# Editing a nanobody against Colletotrichum profilin

The target is profilin from Colletotrichum.

Target sequence: MSWQAYVDTSLVGTGHVDKAAIISIAGDSAWASTAGFTLSATEMKVIADIVKGDKTVTDKAFADGLFIGGERYVMARAEEGAIYARKGKEGIAVAKSTQAVLLGHHSEVQQAGNATQAVQKLADYLVSVGY

Starting nanobody, numbered sequentially: QVQLVESGGGLVQAGGSLRLSCAASERLRRFIAHGWFRQAPGKEREFVAAIDWYLGSGDYADSVKGRFTISRDNNKNTISLQMNSLKPEDTAVYYCAASRGFSDSNRESDFDHWGQGTQVTVSS

Folding the sequences together gives this model.
């Protein structure tokens, strides 16, 4: 079993997410991602800090935006280790587990609620198995 | 320690079918992967099939592809192996196994927990 299989099957394969990534909870390494969906070191650290509840980083993201692959998303929600941010009709759903942070991008023909649910469901499973 | 217990083994004629089950003392969904291995007399234990609990996808040894199906049942807390079109070469002790870690291989060393085994004998 590999982390790439979880990205490809459990996130993208749901049909509710078109690009996905799994990064370390520390925000210092990418474990797997959809080809072309690459986060910079700075982007990963910001996301990790927000899901861990860093108020300063979260406030800055609400003020300035969340950047993913160099693209700016408007923060809509950040709570309880989860993020949702939007770019027009597209969006990014984020959830954390014990050891990882999961990201799912949805296109304009996919639904924000379905994307958020798919990402959170995998995060909850990873918690249940110690990841 | 999780205890894994196989059932469903027995004697069957070639061409027949058997269904093996693996029950556990813990929730099987708490393990990332589950597998079936087998050991014939005088041979090393060999991989038969594996399933990722969350993905539900199965992987199979070439010798059993198309004849065997691994499945999971969360309600019963079991992993099963449906064995169809059985051949005398399938005669072995079959072991259920589980892993808490990630691995991209199906080697014996990738599995942390093992059952006692159940005998399957296929007569010609």
């Amino acid at each position: 079993m590999s982390w790439q299989a979880y990205v490809d099957t459990s996130l993208v394969g749901t049909g509710h997410v078109d690009k996905a990534a799994i990064i370390s909870i520390a925000g210092d390494s990418a474990w797997a991602s959809t080809a072309g969906f690459t986060l910079s070191a700075t982007e990963m650290k910001v996301i990790a800090d927000i899901v861990k509840g860093d108020k300063t980083v979260t406030d800055k993201a609400f003020a300035d935006g969340l950047f993913i692959g160099g693209e700016r998303y408007v923060m809509a929600r950040a709570e309880e280790g989860a993020i949702y941010a939007r770019k027009g009709k597209e969006g990014i759903a984020v959830a954390k587990s014990t050891q990882a942070v999961l990201l799912g991008h949805h296109s304009e023909v996919q639904q924000a609620g379905n994307a958020t649910q798919a990402v959170q469901k995998l995060a909850d499973y990873l918690v249940s198995v110690g990841y | 320690q999780v205890q894994l217990v196989e059932s469903g083994g027995g004697l069957v004629q070639a061409g027949g079918s058997l269904r093996l089950s693996c029950a556990a003392s813990e929730r099987l969904r708490r393990f990332i992967a589950h597998g079936w291995f087998r050991q014939a007399p005088g041979k090393e234990r060999e991989f038969v099939a594996a399933i990722d609990w969350y993905l539900g996808s199965g992987d199979y040894a070439d010798s059993v592809k198309g004849r065997f199906t691994i499945s999971r049942d969360n309600n019963k807390n079991t992993i099963s192996l449906q064995m169809n079109s059985l051949k005398p070469e399938d005669t072995a002790v079959y072991y259920c196994a589980a892993s808490r870690g990630f691995s991209d291989s199906n080697r014996e060393s990738d599995f942390d927990h093992w059952g006692q085994g159940t005998q399957v004998t296929v007569s010609s």

All structures and effects are computed, not measured, with each outcome resting on a model's assessment of the interface.

## Candidate 1: G101R/S103G

In the binder's CDR3, Gly101 grazes target Tyr131, and Ser103 forms a backbone-to-backbone hydrogen bond with target Met1. Per the model, binding after G101R/S103G moves upward from the start, making this the incumbent.

Both contacts persist, while binder Trp53 gains target Tyr125 and binder Phe102 gains target Leu126. Glycine's flexibility may help the loop settle, though either edit could be responsible.

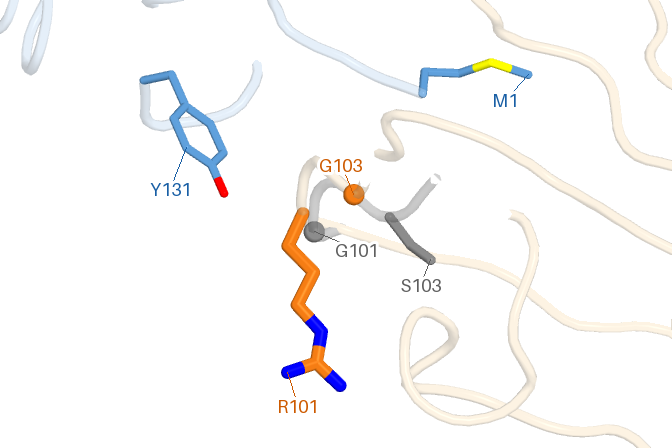
G101R/S103G near target Met1 and Tyr131, with old side chains gray, new ones orange and target residues blue. In every panel, a dashed line is a polar contact in that particular model; the text counts only contacts that most of the models share.

## Candidate 2: D52L/D104L

Binder Asp52, in CDR2, lies against target Met1 and Tyr6 and hydrogen-bonds to the latter; binder Asp104 brushes target Ser2. Once D52L/D104L is in the sequence, predicted affinity is far lower.

The model cannot place the binder reliably. Leucine's side chain cannot hydrogen-bond, and either lost aspartate could matter.

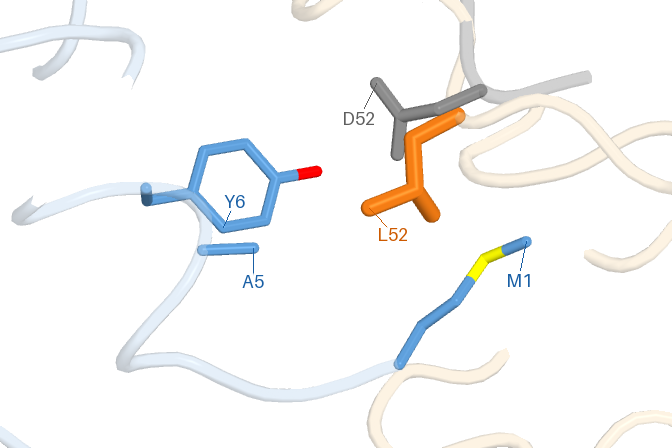
D52L beside target Met1, Ala5 and Tyr6.

## Candidate 3: R30K/L55D/E108P

Binder Arg30, in CDR1, hydrogen-bonds to the backbone of target Ser128, Leu55 rests on target Tyr6 and Thr9, and Glu108 has no steady partner. What these edits do is sharply reduce predicted binding.

No dependable complex emerges. Pressing a charge against the target's first helix is plausibly costly, but the other edits cloud the attribution.

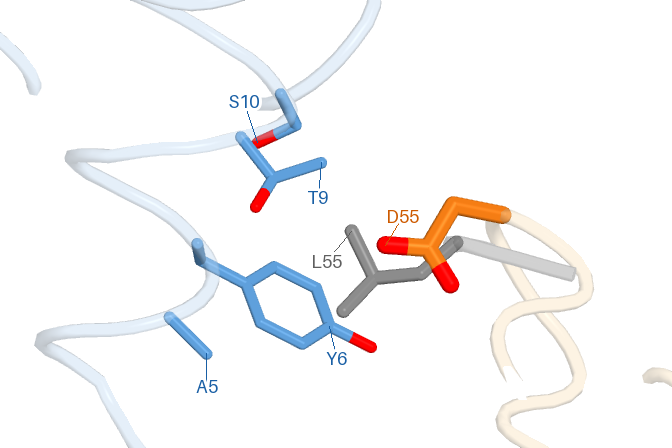
L55D overlaid on the incumbent's pose, near target Tyr6, Thr9 and Ser10.

## Candidate 4: I32V/R100Q/F102W

Binder Ile32 meets target Val129, Arg100 skims target Tyr131, and Phe102 nestles among target Met1, Trp3, Tyr6, Leu126 and Tyr131. Modelled binding falls far below the incumbent's.

The pose becomes uncertain. Tryptophan may be too large for this enclosed site, although it is not tested alone.

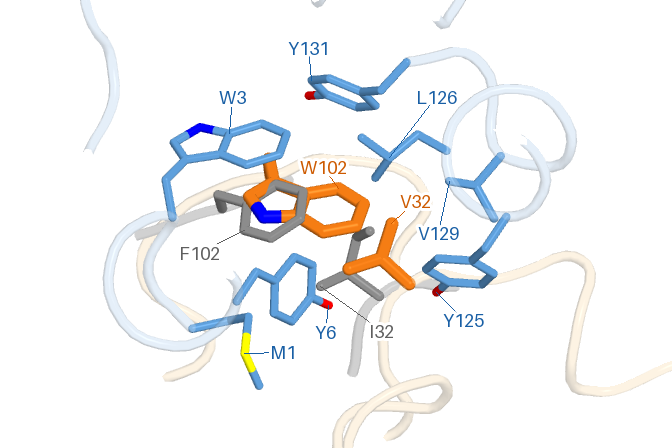
I32V/F102W among target Trp3, Tyr6, Val129 and Tyr131.

## Candidate 5: R100T/F102I

Binder Arg100 again starts at the edge of target Tyr131, and Phe102 in its largely aromatic pocket. With R100T/F102I in place, predicted affinity is higher, and this becomes the incumbent.

Thr100 keeps the light contact. Ile102 touches target Ser2, Trp3, Tyr6 and Tyr131, and its backbone hydrogen-bonds to Tyr131. Binder Asp52 stops packing against target Tyr6 but retains its hydrogen bond. A smaller hydrophobe may let the backbone approach more closely, though Thr100 could also contribute.

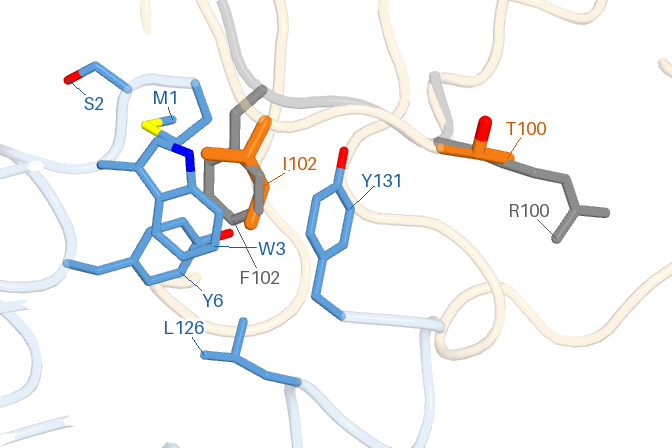
R100T/F102I near target Ser2, Trp3, Tyr6 and Tyr131.

## Candidate 6: Y54F/L55D

Binder Tyr54 spans target Tyr6, Ser10, Leu122 and Tyr125, while Leu55 covers target Tyr6 and Thr9. The pair greatly weakens computed binding.

The binder has no trustworthy placement. Aspartate at 55 is shared with candidate 3, making it a stronger suspect than the missing hydroxyl.

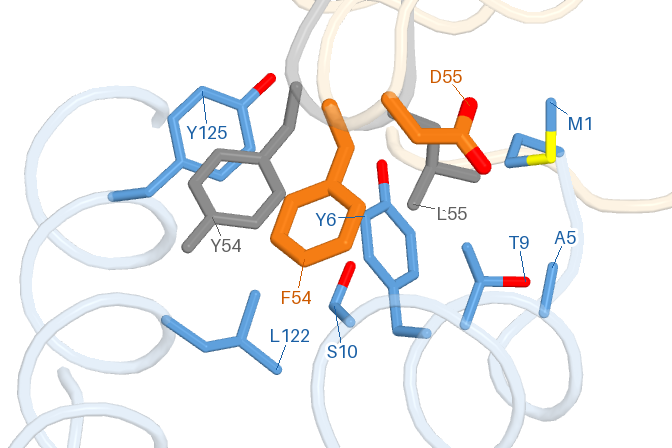
Y54F/L55D overlaid on the incumbent's pose, near target Tyr6, Thr9 and Tyr125.

## Candidate 7: G103F/S105M

Binder Gly103 makes backbone hydrogen bonds with target Met1 and Ser2, both of which Ser105 touches lightly. Per the model, binding moves downward relative to the incumbent.

Phe103 keeps only the Met1 bond, and Met105 finds no lasting contact. Bulk probably hinders the loop's close approach to the target's N-terminus.

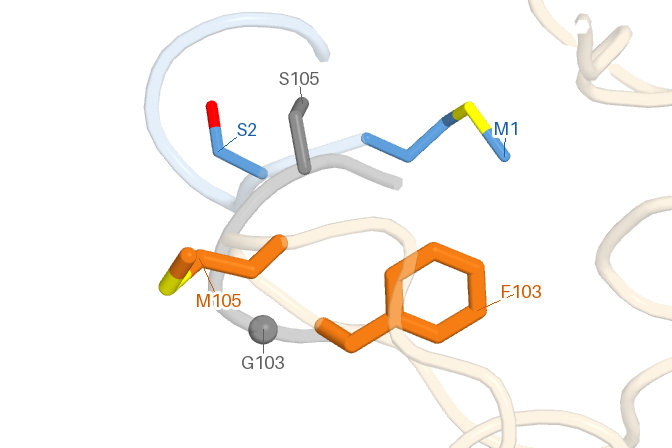
G103F/S105M beside target Met1 and Ser2.

## Candidate 8: I32F/T100V

Binder Ile32 sits against target Val129 and Tyr131, and Thr100 just reaches Tyr131. Once both edits are in, expected affinity is much lower.

The model settles on no clear arrangement. Valine is about threonine's size, so crowding by the ring at 32 seems the likelier cause.

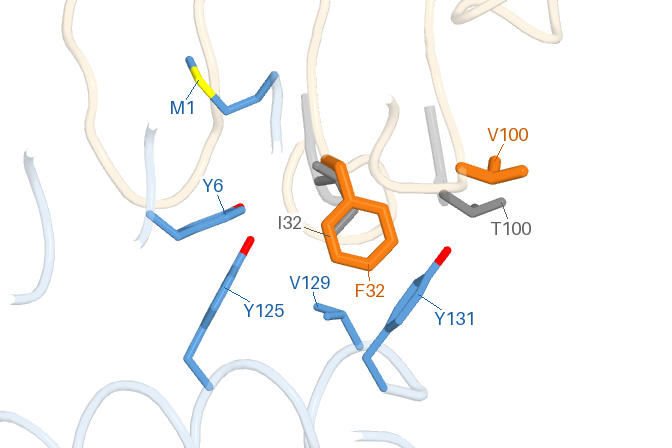
I32F/T100V near target Val129 and Tyr131.

## Candidate 9: Y54F/L55E/R107S

Binder Tyr54 bridges the target's terminal helices, Leu55 lies on target Tyr6 and Thr9, and Arg107 has no stable contact. These edits cut predicted binding steeply.

Again the pose is unreliable. Glutamate's extra length offers no rescue, suggesting that position 55 tolerates negative charge poorly.

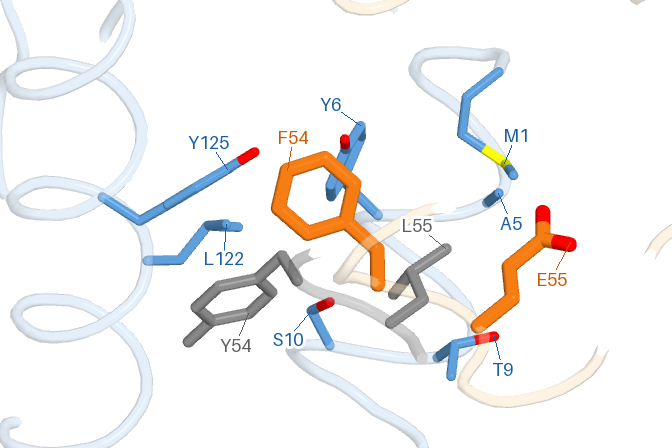
Y54F/L55E overlaid on the incumbent's pose, near target Tyr6, Thr9 and Tyr125.

## Candidate 10: I102S/S105L

Binder Ile102 fills the space by target Ser2, Trp3, Tyr6 and Tyr131, while Ser105 grazes target Met1 and Ser2. Modelled binding drops far beneath the incumbent's.

No convincing complex forms. Serine probably leaves the hydrophobic pocket underfilled, and leucine may add crowding at 105.

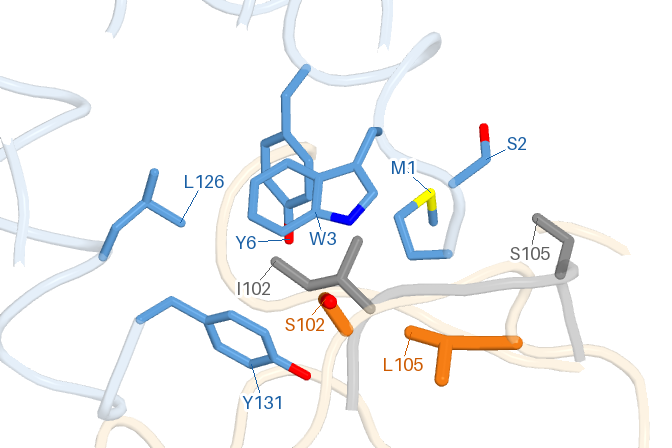
I102S/S105L overlaid on the incumbent's pose, near target Ser2, Trp3 and Tyr131.

## Candidate 11: D104L/S105I

Binder Asp104 brushes target Met1, and Ser105 brushes Met1 and Ser2. With these edits, predicted affinity is far lower.

Placement is doubtful, and such faint contacts do not explain the loss. Leu104 also appears in candidate 2, so the loop's shape may depend on small or polar residues here.

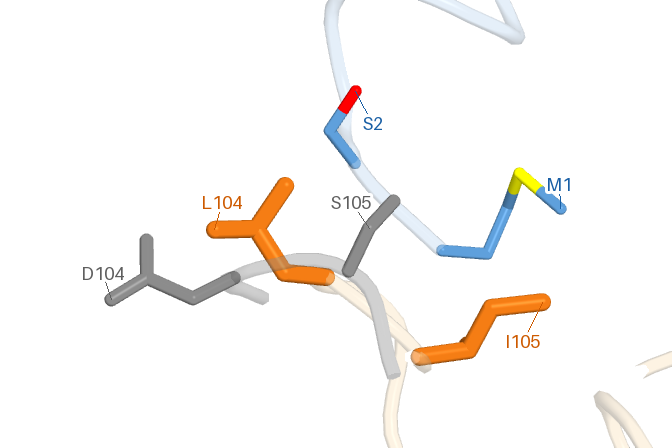
D104L/S105I overlaid on the incumbent's pose, beside target Met1 and Ser2.

## Candidate 12: I32V/D104N

Binder Ile32 contacts target Val129 and Tyr131; Asp104 lightly meets target Met1. What I32V/D104N does is leave predicted binding about as it was, so the incumbent stays.

Val32 keeps only Val129, and Asn104 skims target Trp3. Charge at 104 appears dispensable, and valine at 32 now looks an unlikely cause of candidate 4's loss.

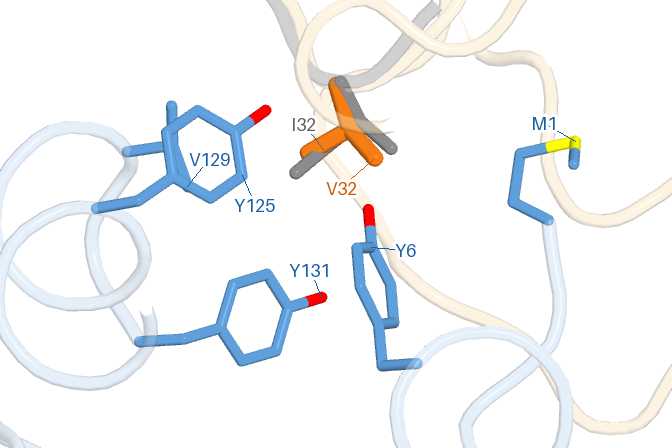
I32V near target Val129 and Tyr131.

## Candidate 13: D52P/Y54F

Binder Asp52 touches target Met1 and hydrogen-bonds to Tyr6, while Tyr54 contacts target Tyr6, Ser10, Leu122 and Tyr125. Per the model, binding moves upward, giving a new incumbent.

Pro52 keeps only Met1, so the Tyr6 bond is not essential. Phe54 lies against target Ser10, Lys121, Leu122 and Tyr125, with a backbone hydrogen bond to Ser10. Binder Ile32 gains Met1, and Leu55 shifts from Tyr6 and Thr9 to Ser10. Proline may shape CDR2 in a way leucine cannot, though neither edit is isolated. Phe54's presence here further implicates the acids in candidates 6 and 9.

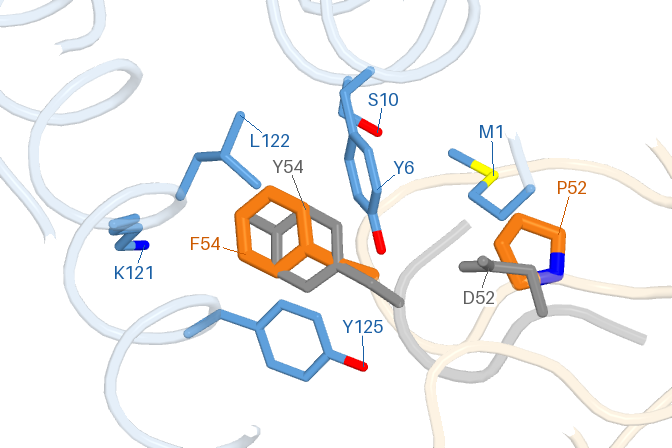
D52P/Y54F near target Met1, Ser10, Lys121, Leu122 and Tyr125.

## Candidate 14: R30K/S105G/R107S

Binder Arg30 now only grazes target Val129, Ser105 skims target Met1 and Ser2, and Arg107 has no regular partner. Once these edits are in, predicted affinity is higher, and the candidate takes over as incumbent.

Lys30 and Ser107 add no contacts, but Gly105 forms a backbone-to-backbone hydrogen bond with Met1. Glycine plausibly permits a closer fit, consistent with the losses accompanying larger residues at 105, though the credit may be shared.

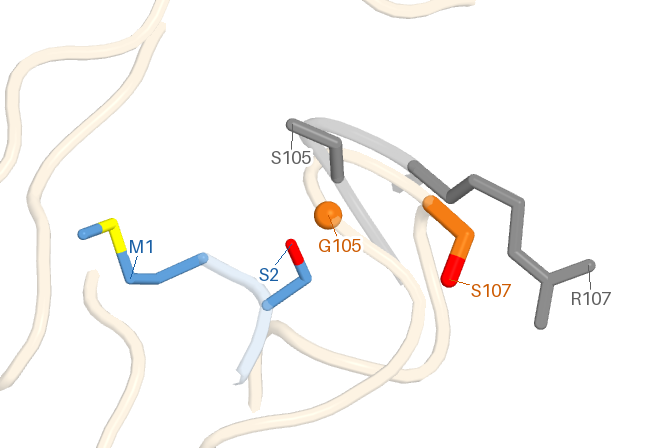
S105G/R107S with target Met1 and Ser2.

## Candidate 15: I32T/F54R

Binder Ile32 touches target Met1, Val129 and Tyr131, and Phe54 rests on target Ser10, Lys121, Leu122 and Tyr125. The pair drastically reduces computed binding, and the incumbent stands.

The model loses confidence in the pose. Both edits make hydrophobic contacts more polar, and arginine may also be repelled by Lys121.

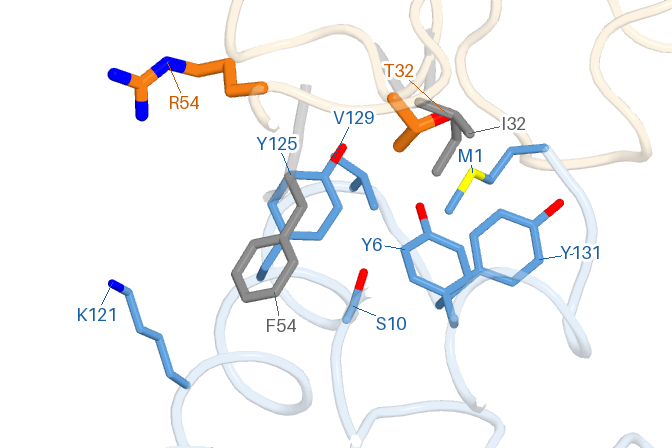
I32T/F54R overlaid on the incumbent's pose, near target Lys121, Tyr125 and Val129.

## What this target wants

The best design is candidate 14, carrying R30K/D52P/Y54F/R100T/G101R/F102I/S103G/S105G/R107S. Its interface is modelled with confidence, and its predicted binding is far better than the start's.

Final sequence: QVQLVESGGGLVQAGGSLRLSCAASERLRKFIAHGWFRQAPGKEREFVAAIPWFLGSGDYADSVKGRFTISRDNNKNTISLQMNSLKPEDTAVYYCAASTRIGDGNSESDFDHWGQGTQVTVSS

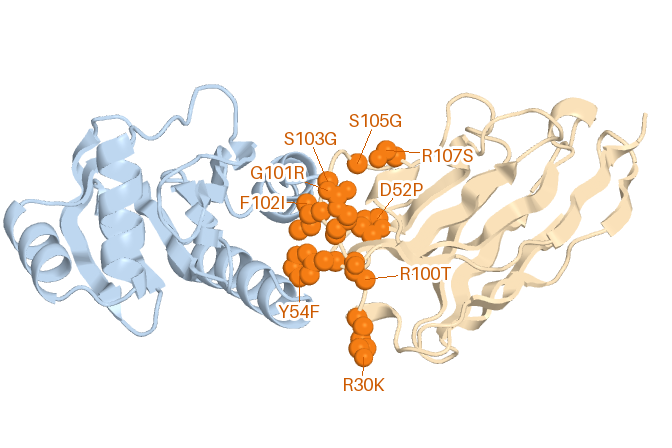
The final complex, with the target pale blue, the binder pale orange and changed side chains as orange spheres.

The predictions favor hydrophobic coverage of the target's two ends. Binder position 102 suits isoleucine against target Trp3, Tyr6 and Tyr131, and 32 suits isoleucine or valine against Val129. Aromatic rings at 53 and 54 cover target Tyr125, which also hydrogen-bonds to the backbone of binder Phe31. Target Met1 is met by proline at 52 and backbone bonds from glycines at 103 and 105.

With the caveat that every edit came in combination, the predictions argue against acids at 55, arginine at 54, phenylalanine or threonine at 32, tryptophan or serine at 102, and bulky hydrophobes at 103 to 105.